Scientist: The site on this helix-hairpin-helix domain-containing protein mixes acidic side chains with an aromatic ring and small hydrophobic patches. How does a nanobody satisfy the charges while covering the greasy parts?

The target sequence is MMWVEFVKSRQGLAYFAGDIVKMDEENAKTLIDEGFVKPSQQPDESDLPIDLPARSALIKEGLISKDAVLAAKEVLTDIKGIGEKTAAEIIEILGK

The starting nanobody is EVQLVESGGGLVQAGGSLGLSCSASGLIYRPVINGWYRQAPGKQREFVARILLGGNPRYADTVKGRFTISRDNAKNTVYLQMNSLKPEDTAVYYCSSLDSSGRKYWGQGTLVTVSS

Predicted starting complex, target first:
């Protein structure tokens, strides 16, 4: 068993780029050779700052990276628990 | 290459119903926000509906109560059910997708014509 990270989706599998899964080494080698996965380690939950406002709500919606959260800035208030003030704080913190 | 393809457009009488589909192929990252937009001749593209991966859908005021957005994650397909259609709903309808890496994609559009 080894950890792999998908670099693109493969038809017939329910995995997407950035998904990190544990699989048997024979299957992993096949998918590496076909260019769908790369070797990885057991994942961290997210690269978002640990003290980011509403971090868990963002991760639950699949917004697990800074780039994804910033791209979703106009709709952050659609997420339960994120109001306009919290959305503005999130964008200020991530905005560099 | 990621492609979004709309289908289900056509001609319908006012008061009728029409269902649109948006199929995604070639996906690399997981879709997290999907939406529908529309553009009538001579007008700017406007928001119609959006749905987050685990959240509630949102609608433009002009379509609330008549349109329903839904998503089938297993099929990577997004739907727009349009009921009680009005001539003002005539437009090219576009689907959109935002993925977990922050990339946005658009479909080519499907024409919906509502006759009085």
């Amino acid at each position: 068993m080894m950890w792999v990270e998908f670099v693109k989706s493969r038809q017939g599998l329910a995995y997407f780029a950035g998904d990190i899964v544990k699989m048997d080494e024979e299957n992993a080698k096949t998918l590496i050779d076909e260019g769908f996965v790369k070797p990885s380690q057991q994942p961290d939950e997210s690269d978002l700052p640990i003290d980011l406002p509403a971090r868990s709500a963002l991760i639950k919606e699949g917004l697990i990276s800074k780039d994804a959260v910033l791209a979703a800035k106009e709709v952050l208030t659609d997420i339960k628990g994120i109001g306009e003030k919290t959305a503005a704080e999130i964008i200020e913190i991530l905005g560099k | 290459e990621v492609q979004l393809v709309e289908s289900g457009g056509g001609l319908v009488q006012a008061g009728g119903s029409l269902g649109l589909s948006c199929s995604a192929s070639g996906l690399i990252y997981r879709p997290v926000i999907n939406g529908w937009y529309r553009q009538a001749p001579g007008k700017q593209r406007e928001f119609v509906a959006r749905i987050l991966l685990g959240g509630n859908p949102r609608y433009a005021d002009t379509v609330k109560g008549r349109f329903t957005i839904s998503r089938d994650n297993a099929k990577n397909t997004v739907y727009l059910q349009m009921n009680s259609l009005k001539p003002e709903d005539t437009a090219v309808y576009y689907c959109s997708s935002l993925d977990s890496s922050g990339r946005k994609y658009w479909g080519q559009g499907t024409l919906v014509t509502v006759s009085s």

Colleague: It begins with CDR1 against the target's Phe16 and Asp19, CDR2 across the target's Glu61 and Asp78, and CDR3 near the target's Ser65, Ala71 and Ala72. Numbering is sequential along each chain, with no antibody scheme. Every structure and binding effect here is a model's prediction, not an experimental finding.

Scientist: The first step is R30E. In CDR1, Arg30 rests on target Phe16 and forms a salt bridge with target Asp19. What's the binding verdict?

Colleague: Unfavorable: weaker predicted binding, so Arg30 stays. The variant has no reliable placement on the target, which leaves its contacts unknown. Glutamate probably turns the attraction to Asp19 into repulsion.

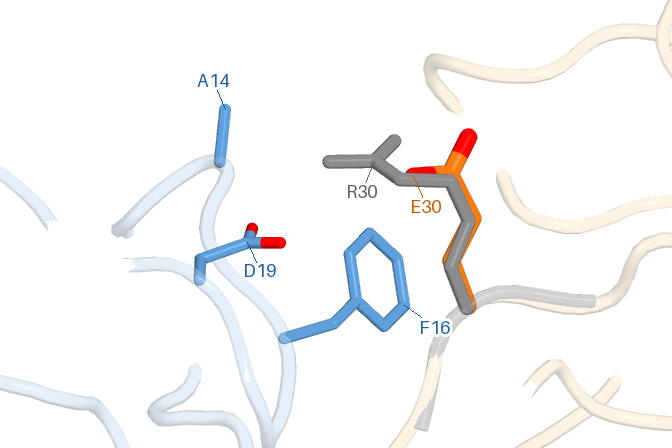
R30E laid onto the earlier pose near target Ala14, Phe16 and Asp19, with the old side chain gray, the new one orange and target residues blue. Throughout, dashed lines are the polar contacts of just the one model drawn; the text counts only contacts that most of the models share.

Scientist: Next come I28V, R50L, G55Y and S100D together. Ile28 touches target Ala17 and makes a backbone hydrogen bond with it, while Arg50 lies against target Val75 and pairs with target Asp78. The backbones of Gly55 and Ser100 hydrogen-bond to target Glu61 and Ser65, respectively. How would you categorise the set?

Colleague: Affinity-reducing, by prediction, with no dependable pose. Leucine cannot form Arg50's salt bridge, and aspartate brings negative charge to an acidic site. Either could hurt, but no swap is isolated.

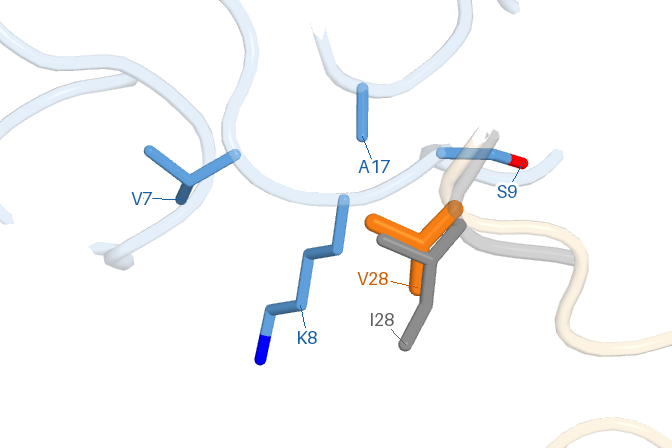
I28V laid onto the earlier pose, with target Val7, Lys8, Ser9 and Ala17.

Scientist: Pro31, in CDR1, sits against target Phe16. True or false: P31Y strengthens binding?

Colleague: False; predicted binding gets weaker, and the placement becomes uncertain. Aromatic rings can stack, but tyrosine may be too large here, and it lacks proline's restraint on the loop.

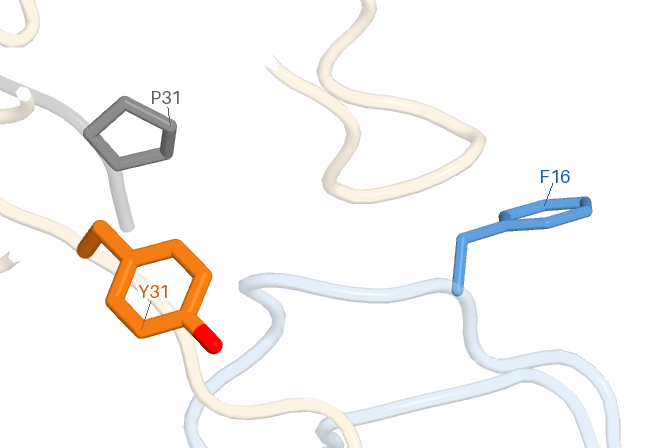
P31Y beside target Phe16.

Scientist: Now take I28H, L52D, L53I and G102S. Ile28 meets target Ala17, and Gly102 only grazes target Asp67, Ala68 and Ala71. In CDR2, Leu52 nestles among target Glu61, Asp78 and Ile79, while Leu53 leans on that same glutamate. What's the verdict?

Colleague: Unfavorable: binding is expected to weaken, and no convincing pose emerges. An aspartate between two target carboxylates is a natural suspect, though the other swaps could contribute.

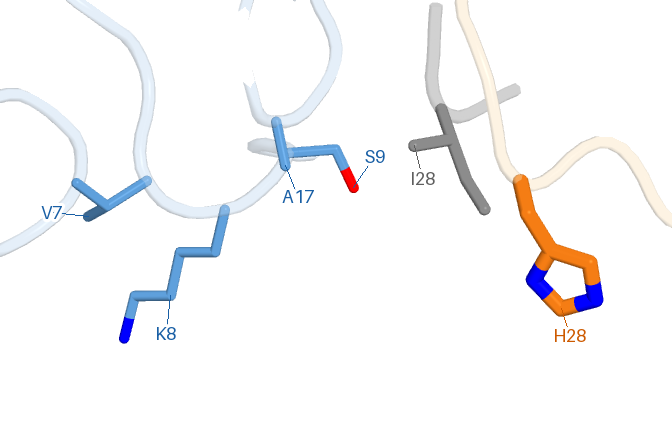
I28H with target Val7, Lys8, Ser9 and Ala17.

Scientist: Where do R50K and L98F fall as a pair? Arg50 has its salt bridge to target Asp78, and Leu98 in CDR3 covers target Ala71 and Ala72.

Colleague: They are affinity-reducing in the model, which cannot settle on a pose. Lysine keeps the charge but lacks arginine's reach and broad hydrogen-bonding group. Phenylalanine stays hydrophobic but may fit poorly against the helix carrying those alanines.

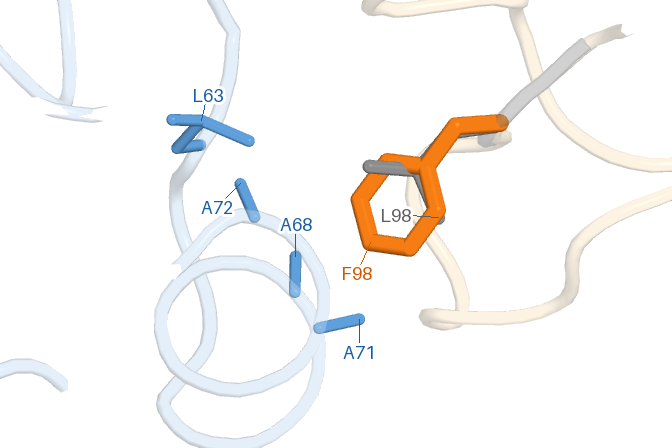
L98F laid onto the earlier pose, with target Leu63, Ala68, Ala71 and Ala72.

Scientist: R50H and L52Y change the CDR2 residues that both contact target Asp78. True or false: they strengthen binding?

Colleague: False; computed binding weakens, without a trustworthy pose. Histidine is shorter than arginine and mostly neutral, so it probably cannot maintain the salt bridge. Tyrosine may also crowd the space leucine filled.

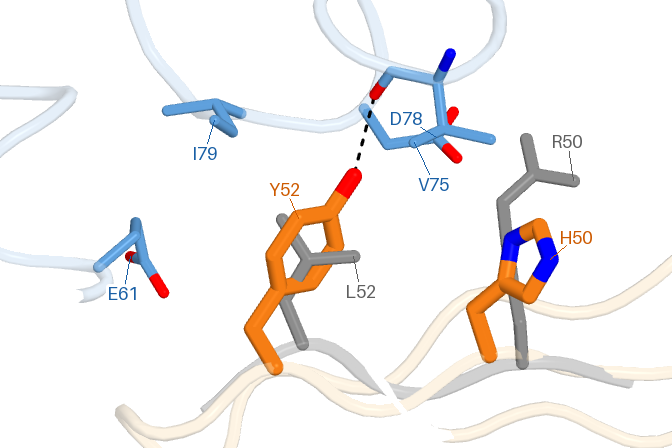
L52Y and R50H with target Glu61, Val75, Asp78 and Ile79.

Scientist: What's the verdict on I28T, R30P, P31L and R58K? The CDR1 swaps replace residues touching target Ala17, Phe16 and Asp19. Arg58, in CDR2, forms a salt bridge with target Asp78.

Colleague: Indifferent: no real predicted change, so the starting design remains the best design so far. The pose shifts, however. Pro30 now meets target Pro39, Ser40 and Gln41, Thr28 skims that region and target Met2 and Glu25, and Leu31 has no lasting contact. Lys58 keeps the salt bridge.

The binder's Leu27 leaves target Phe16, while its Ser100 gains a hydrogen bond to target Gln41 and its Lys104 gains one to the backbone of target Ala71. These new contacts may offset the losses, so the original CDR1 arrangement seems not to be the only workable one.

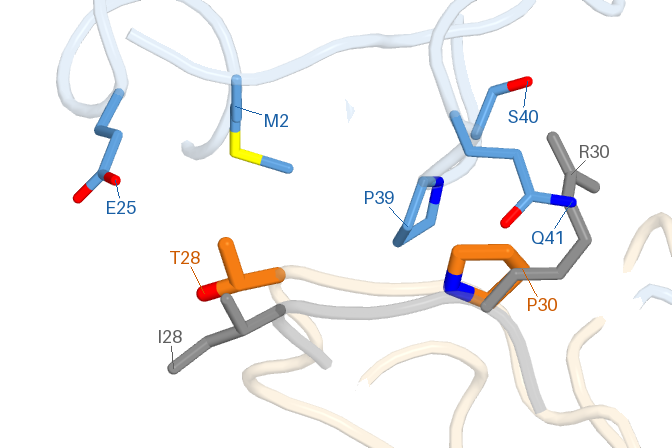
R30P and I28T, with the old binder laid onto the new pose, near target Met2, Glu25, Pro39, Ser40 and Gln41.

Scientist: Categorise G55Q with K104L. Gly55 hydrogen-bonds through its backbone to target Glu61, while Lys104 in CDR3 has no steady partner.

Colleague: Predicted to be affinity-reducing, with the pose unresolved. Glycine permits backbone angles that other residues resist, which might explain why both variants replacing Gly55 fare worse. Neither isolates it, and this one also removes a positive charge.

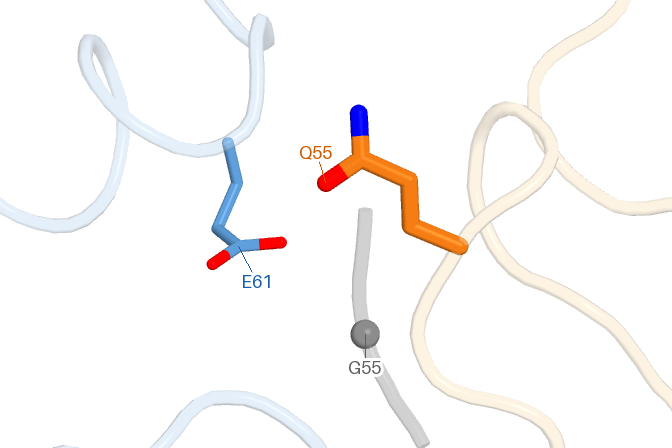
G55Q beside target Glu61.

Scientist: Val32 in CDR1 contacts target Gly62 and Leu63, and Gly102 brushes the helix around target Ala68. True or false: V32Y with G102H strengthens binding?

Colleague: False; modelled binding gets weaker, and no clear placement remains. Both swaps add rings close to the target, so crowding is plausible at either position.

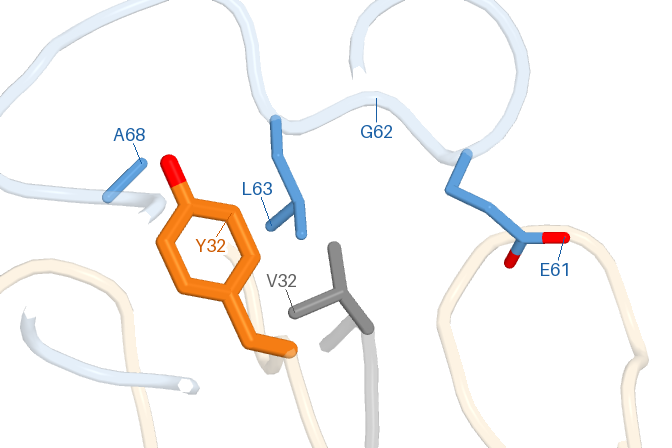
V32Y with target Glu61, Gly62, Leu63 and Ala68.

Scientist: Gly54 in CDR2 also makes a backbone hydrogen bond to target Glu61. What's the verdict on G54Q alone?

Colleague: Favorable: stronger predicted binding, making this the best design so far. Gln54 keeps that bond, lies against target Lys60 and Glu61, and adds a hydrogen bond to the Lys60 backbone. The side chain apparently covers surface that glycine left bare.

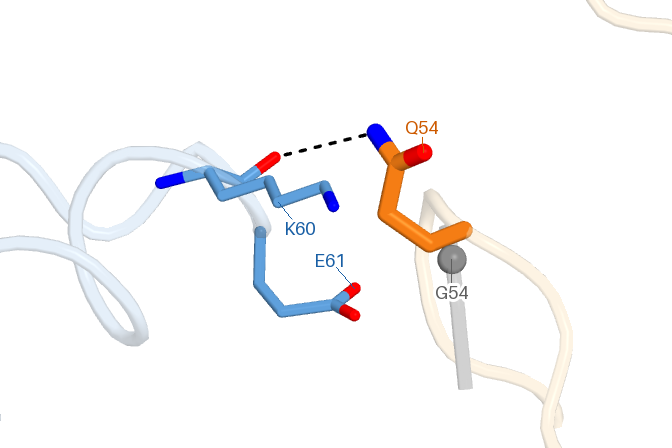
G54Q with target Lys60 and Glu61.

Scientist: On that Gln54 design, categorise V32T, R50N, R58N and L98I. Val32 now touches target Gly62, both arginines pair with target Asp78, and Leu98 covers target Ala71 and Ala72.

Colleague: Affinity-reducing, according to the prediction, and the pose is in doubt. Neutral asparagines leave Asp78 without either positive partner, a likely cost. Threonine and isoleucine also alter polarity or shape at hydrophobic contacts.

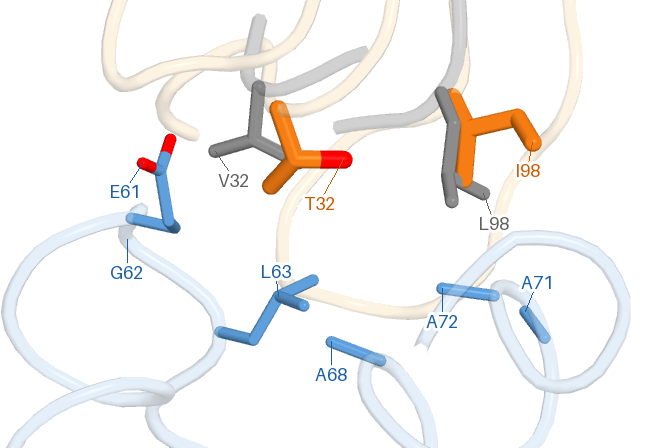
L98I and V32T laid onto the earlier pose, with target Glu61, Gly62, Leu63, Ala68, Ala71 and Ala72.

Scientist: True or false: L52N with L98F strengthens binding? Leu52 contacts target Glu61, Asp78 and Ile79, and Leu98 still faces the target's alanine pair.

Colleague: False; predicted binding gets much weaker, with no credible pose. Asparagine probably gives up hydrophobic contact with Ile79. Phe98 has now appeared in two poorer variants, but never alone, so its share is unknown.

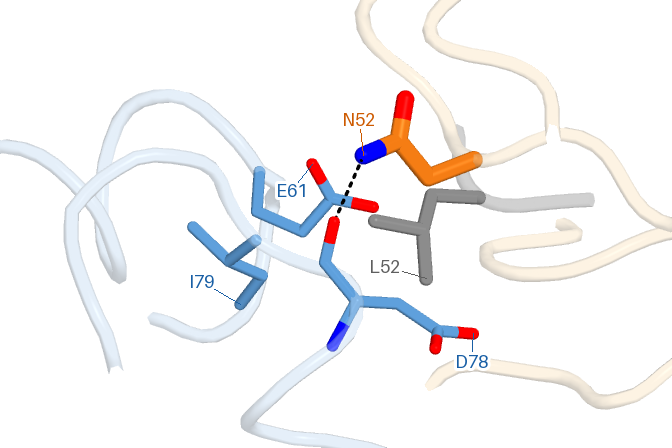
L52N with target Glu61, Asp78 and Ile79.

Scientist: Arg103 in CDR3 makes no persistent contact with the target. What's the verdict on R103N?

Colleague: Indifferent: computed binding hardly changes, and the swap is not kept. Asn103 finds no steady partner either, which may be why it matters little. Elsewhere, the binder's framework Asn76 loses contact with target Phe16.

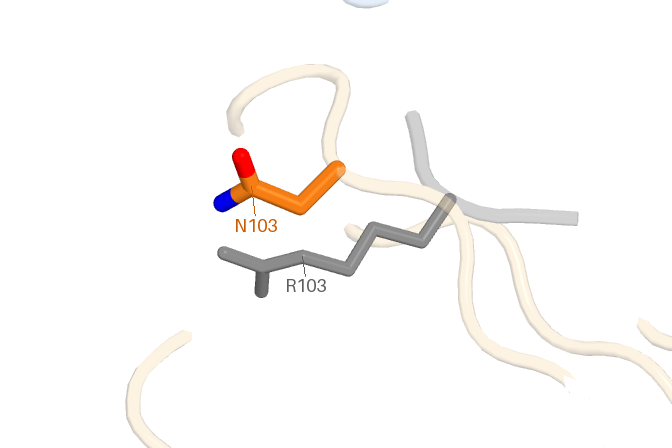
R103N, with no target residue close enough to be drawn.

Scientist: Categorise Q54L, N56T, R58K and S101A. Gln54 has its contacts with target Lys60 and Glu61, and Arg58 its salt bridge to target Asp78. Asn56 grazes target Glu61 and Asp78, while Ser101 grazes target Ser65, Asp67 and Ala68.

Colleague: Affinity-enhancing in the model, and all four carry forward into the best design so far. Leu54 still covers Lys60 and Glu61 and retains its backbone bond to Glu61, but loses the hydrogen bond to Lys60. Lys58 touches Asp78 without a salt bridge, and Thr56 and Ala101 remain marginal.

The contacts do not explain the gain. Leucine may suit the hydrocarbon stems of those target side chains, but no swap can take the credit alone.

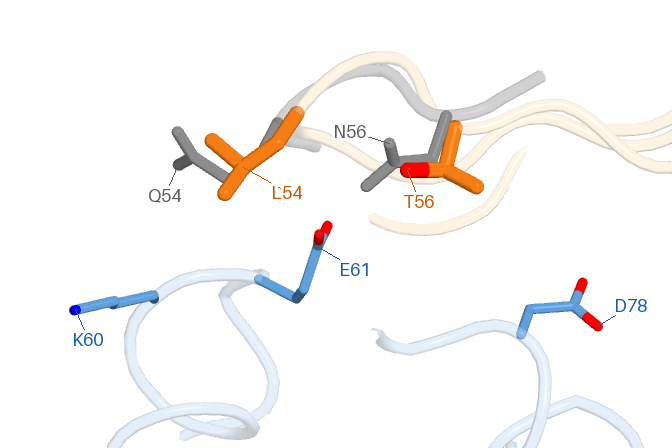
Q54L and N56T with target Lys60, Glu61 and Asp78.

Scientist: Then come R50K, L54Y, L98D and S100D. Arg50 pairs with target Asp78, Leu54 covers target Lys60 and Glu61, Leu98 meets target Ala71 and Ala72, and Ser100 bonds to target Ser65. True or false: binding strengthens?

Colleague: False; expected binding falls sharply, and the model finds no secure placement. Asp98 would put a charge against a hydrophobic patch, and both new aspartates could be repelled by the acidic surroundings. That makes it hard to judge Lys50 or Tyr54 individually.

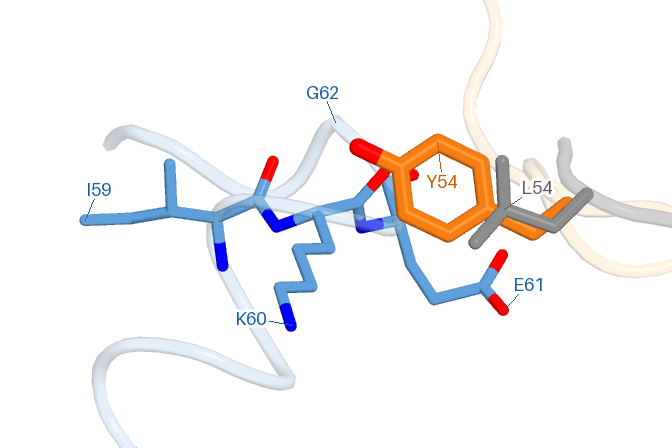
L54Y laid onto the earlier pose, with target Ile59, Lys60, Glu61 and Gly62.

Scientist: What's the verdict on V32A with A101R? Val32 touches target Gly62, while Ala101 only skims target Ser65, Asp67 and Ala68.

Colleague: Favorable: stronger binding is predicted, and both join the best design so far. Ala32 contacts target Gly62 and Leu63, and Arg101 lies against target Ile64 without forming a salt bridge. The smaller residue may allow a closer fit while the longer one reaches more surface, though their effects are not separated.

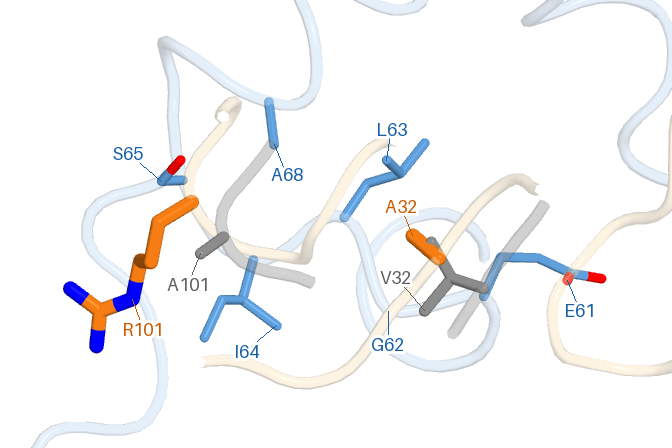
A101R and V32A with target Glu61, Gly62, Leu63, Ile64, Ser65 and Ala68.

Scientist: Categorise I28V, Y29F, L52I and S100T. By now Ile28 only brushes target Ala17, and Tyr29 has no stable contact. Leu52 remains among target Glu61, Asp78 and Ile79, and Ser100 touches target Ile64 while bonding through its backbone to target Ser65.

Colleague: Strongly affinity-reducing, by prediction, with no reliable pose, so none is kept. The swaps look conservative, but Ile52 and Thr100 both introduce branching next to the backbone at established contacts. That could disturb a close fit, although the cause is unresolved.

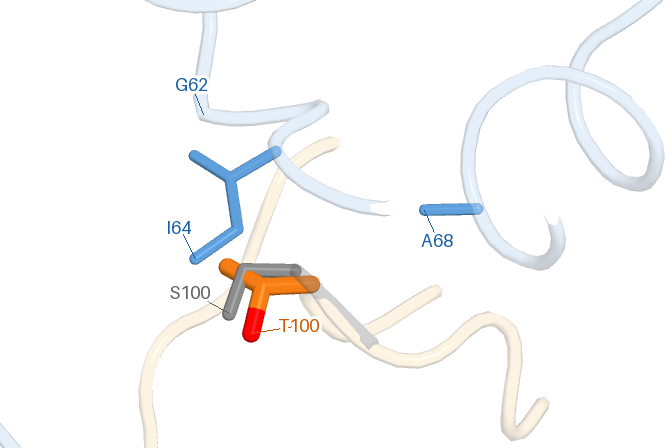
S100T laid onto the earlier pose, with target Gly62, Ile64 and Ala68.

Scientist: Which design is best overall?

Colleague: The one carrying V32A, G54L, N56T, R58K and S101R relative to the start. Its predicted binding is far better, though confidence in the interface is only moderate.

Its sequence is EVQLVESGGGLVQAGGSLGLSCSASGLIYRPAINGWYRQAPGKQREFVARILLLGTPKYADTVKGRFTISRDNAKNTVYLQMNSLKPEDTAVYYCSSLDSRGRKYWGQGTLVTVSS

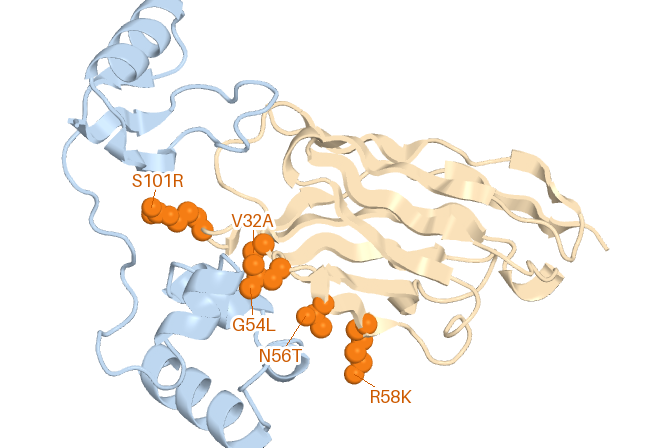
The whole final complex, with the target pale blue, the binder pale orange and side chains that differ from the start as orange spheres.

Scientist: So what does this target want from a binder?

Colleague: The predictions favor positive partners for its aspartates: Arg30 at target Asp19, and Arg50 at target Asp78 with Lys58 alongside. They favor covering target Phe16 with the binder's Leu27, Pro31 and Asn76. In CDR2, they favor leucines at 52 and 53, a glutamine or leucine at 54 over target Lys60 and Glu61, and backbone hydrogen bonds to that glutamate. The best design also places a small Ala32 at target Gly62 and Leu63, Leu98 on target Ala71 and Ala72, and Ser100 and Arg101 by target Ile64.

They disfavor new acidic side chains at the interface and rings at binder positions 31 and 32. Every variant replacing Arg50, Leu52, Gly55, Leu98 or Ser100 also fares worse, even with similar side chains. Those swaps always come in groups, so the case for keeping each residue is suggestive, and weaker than the single-swap evidence against Glu30 and Tyr31 or for a side chain at 54.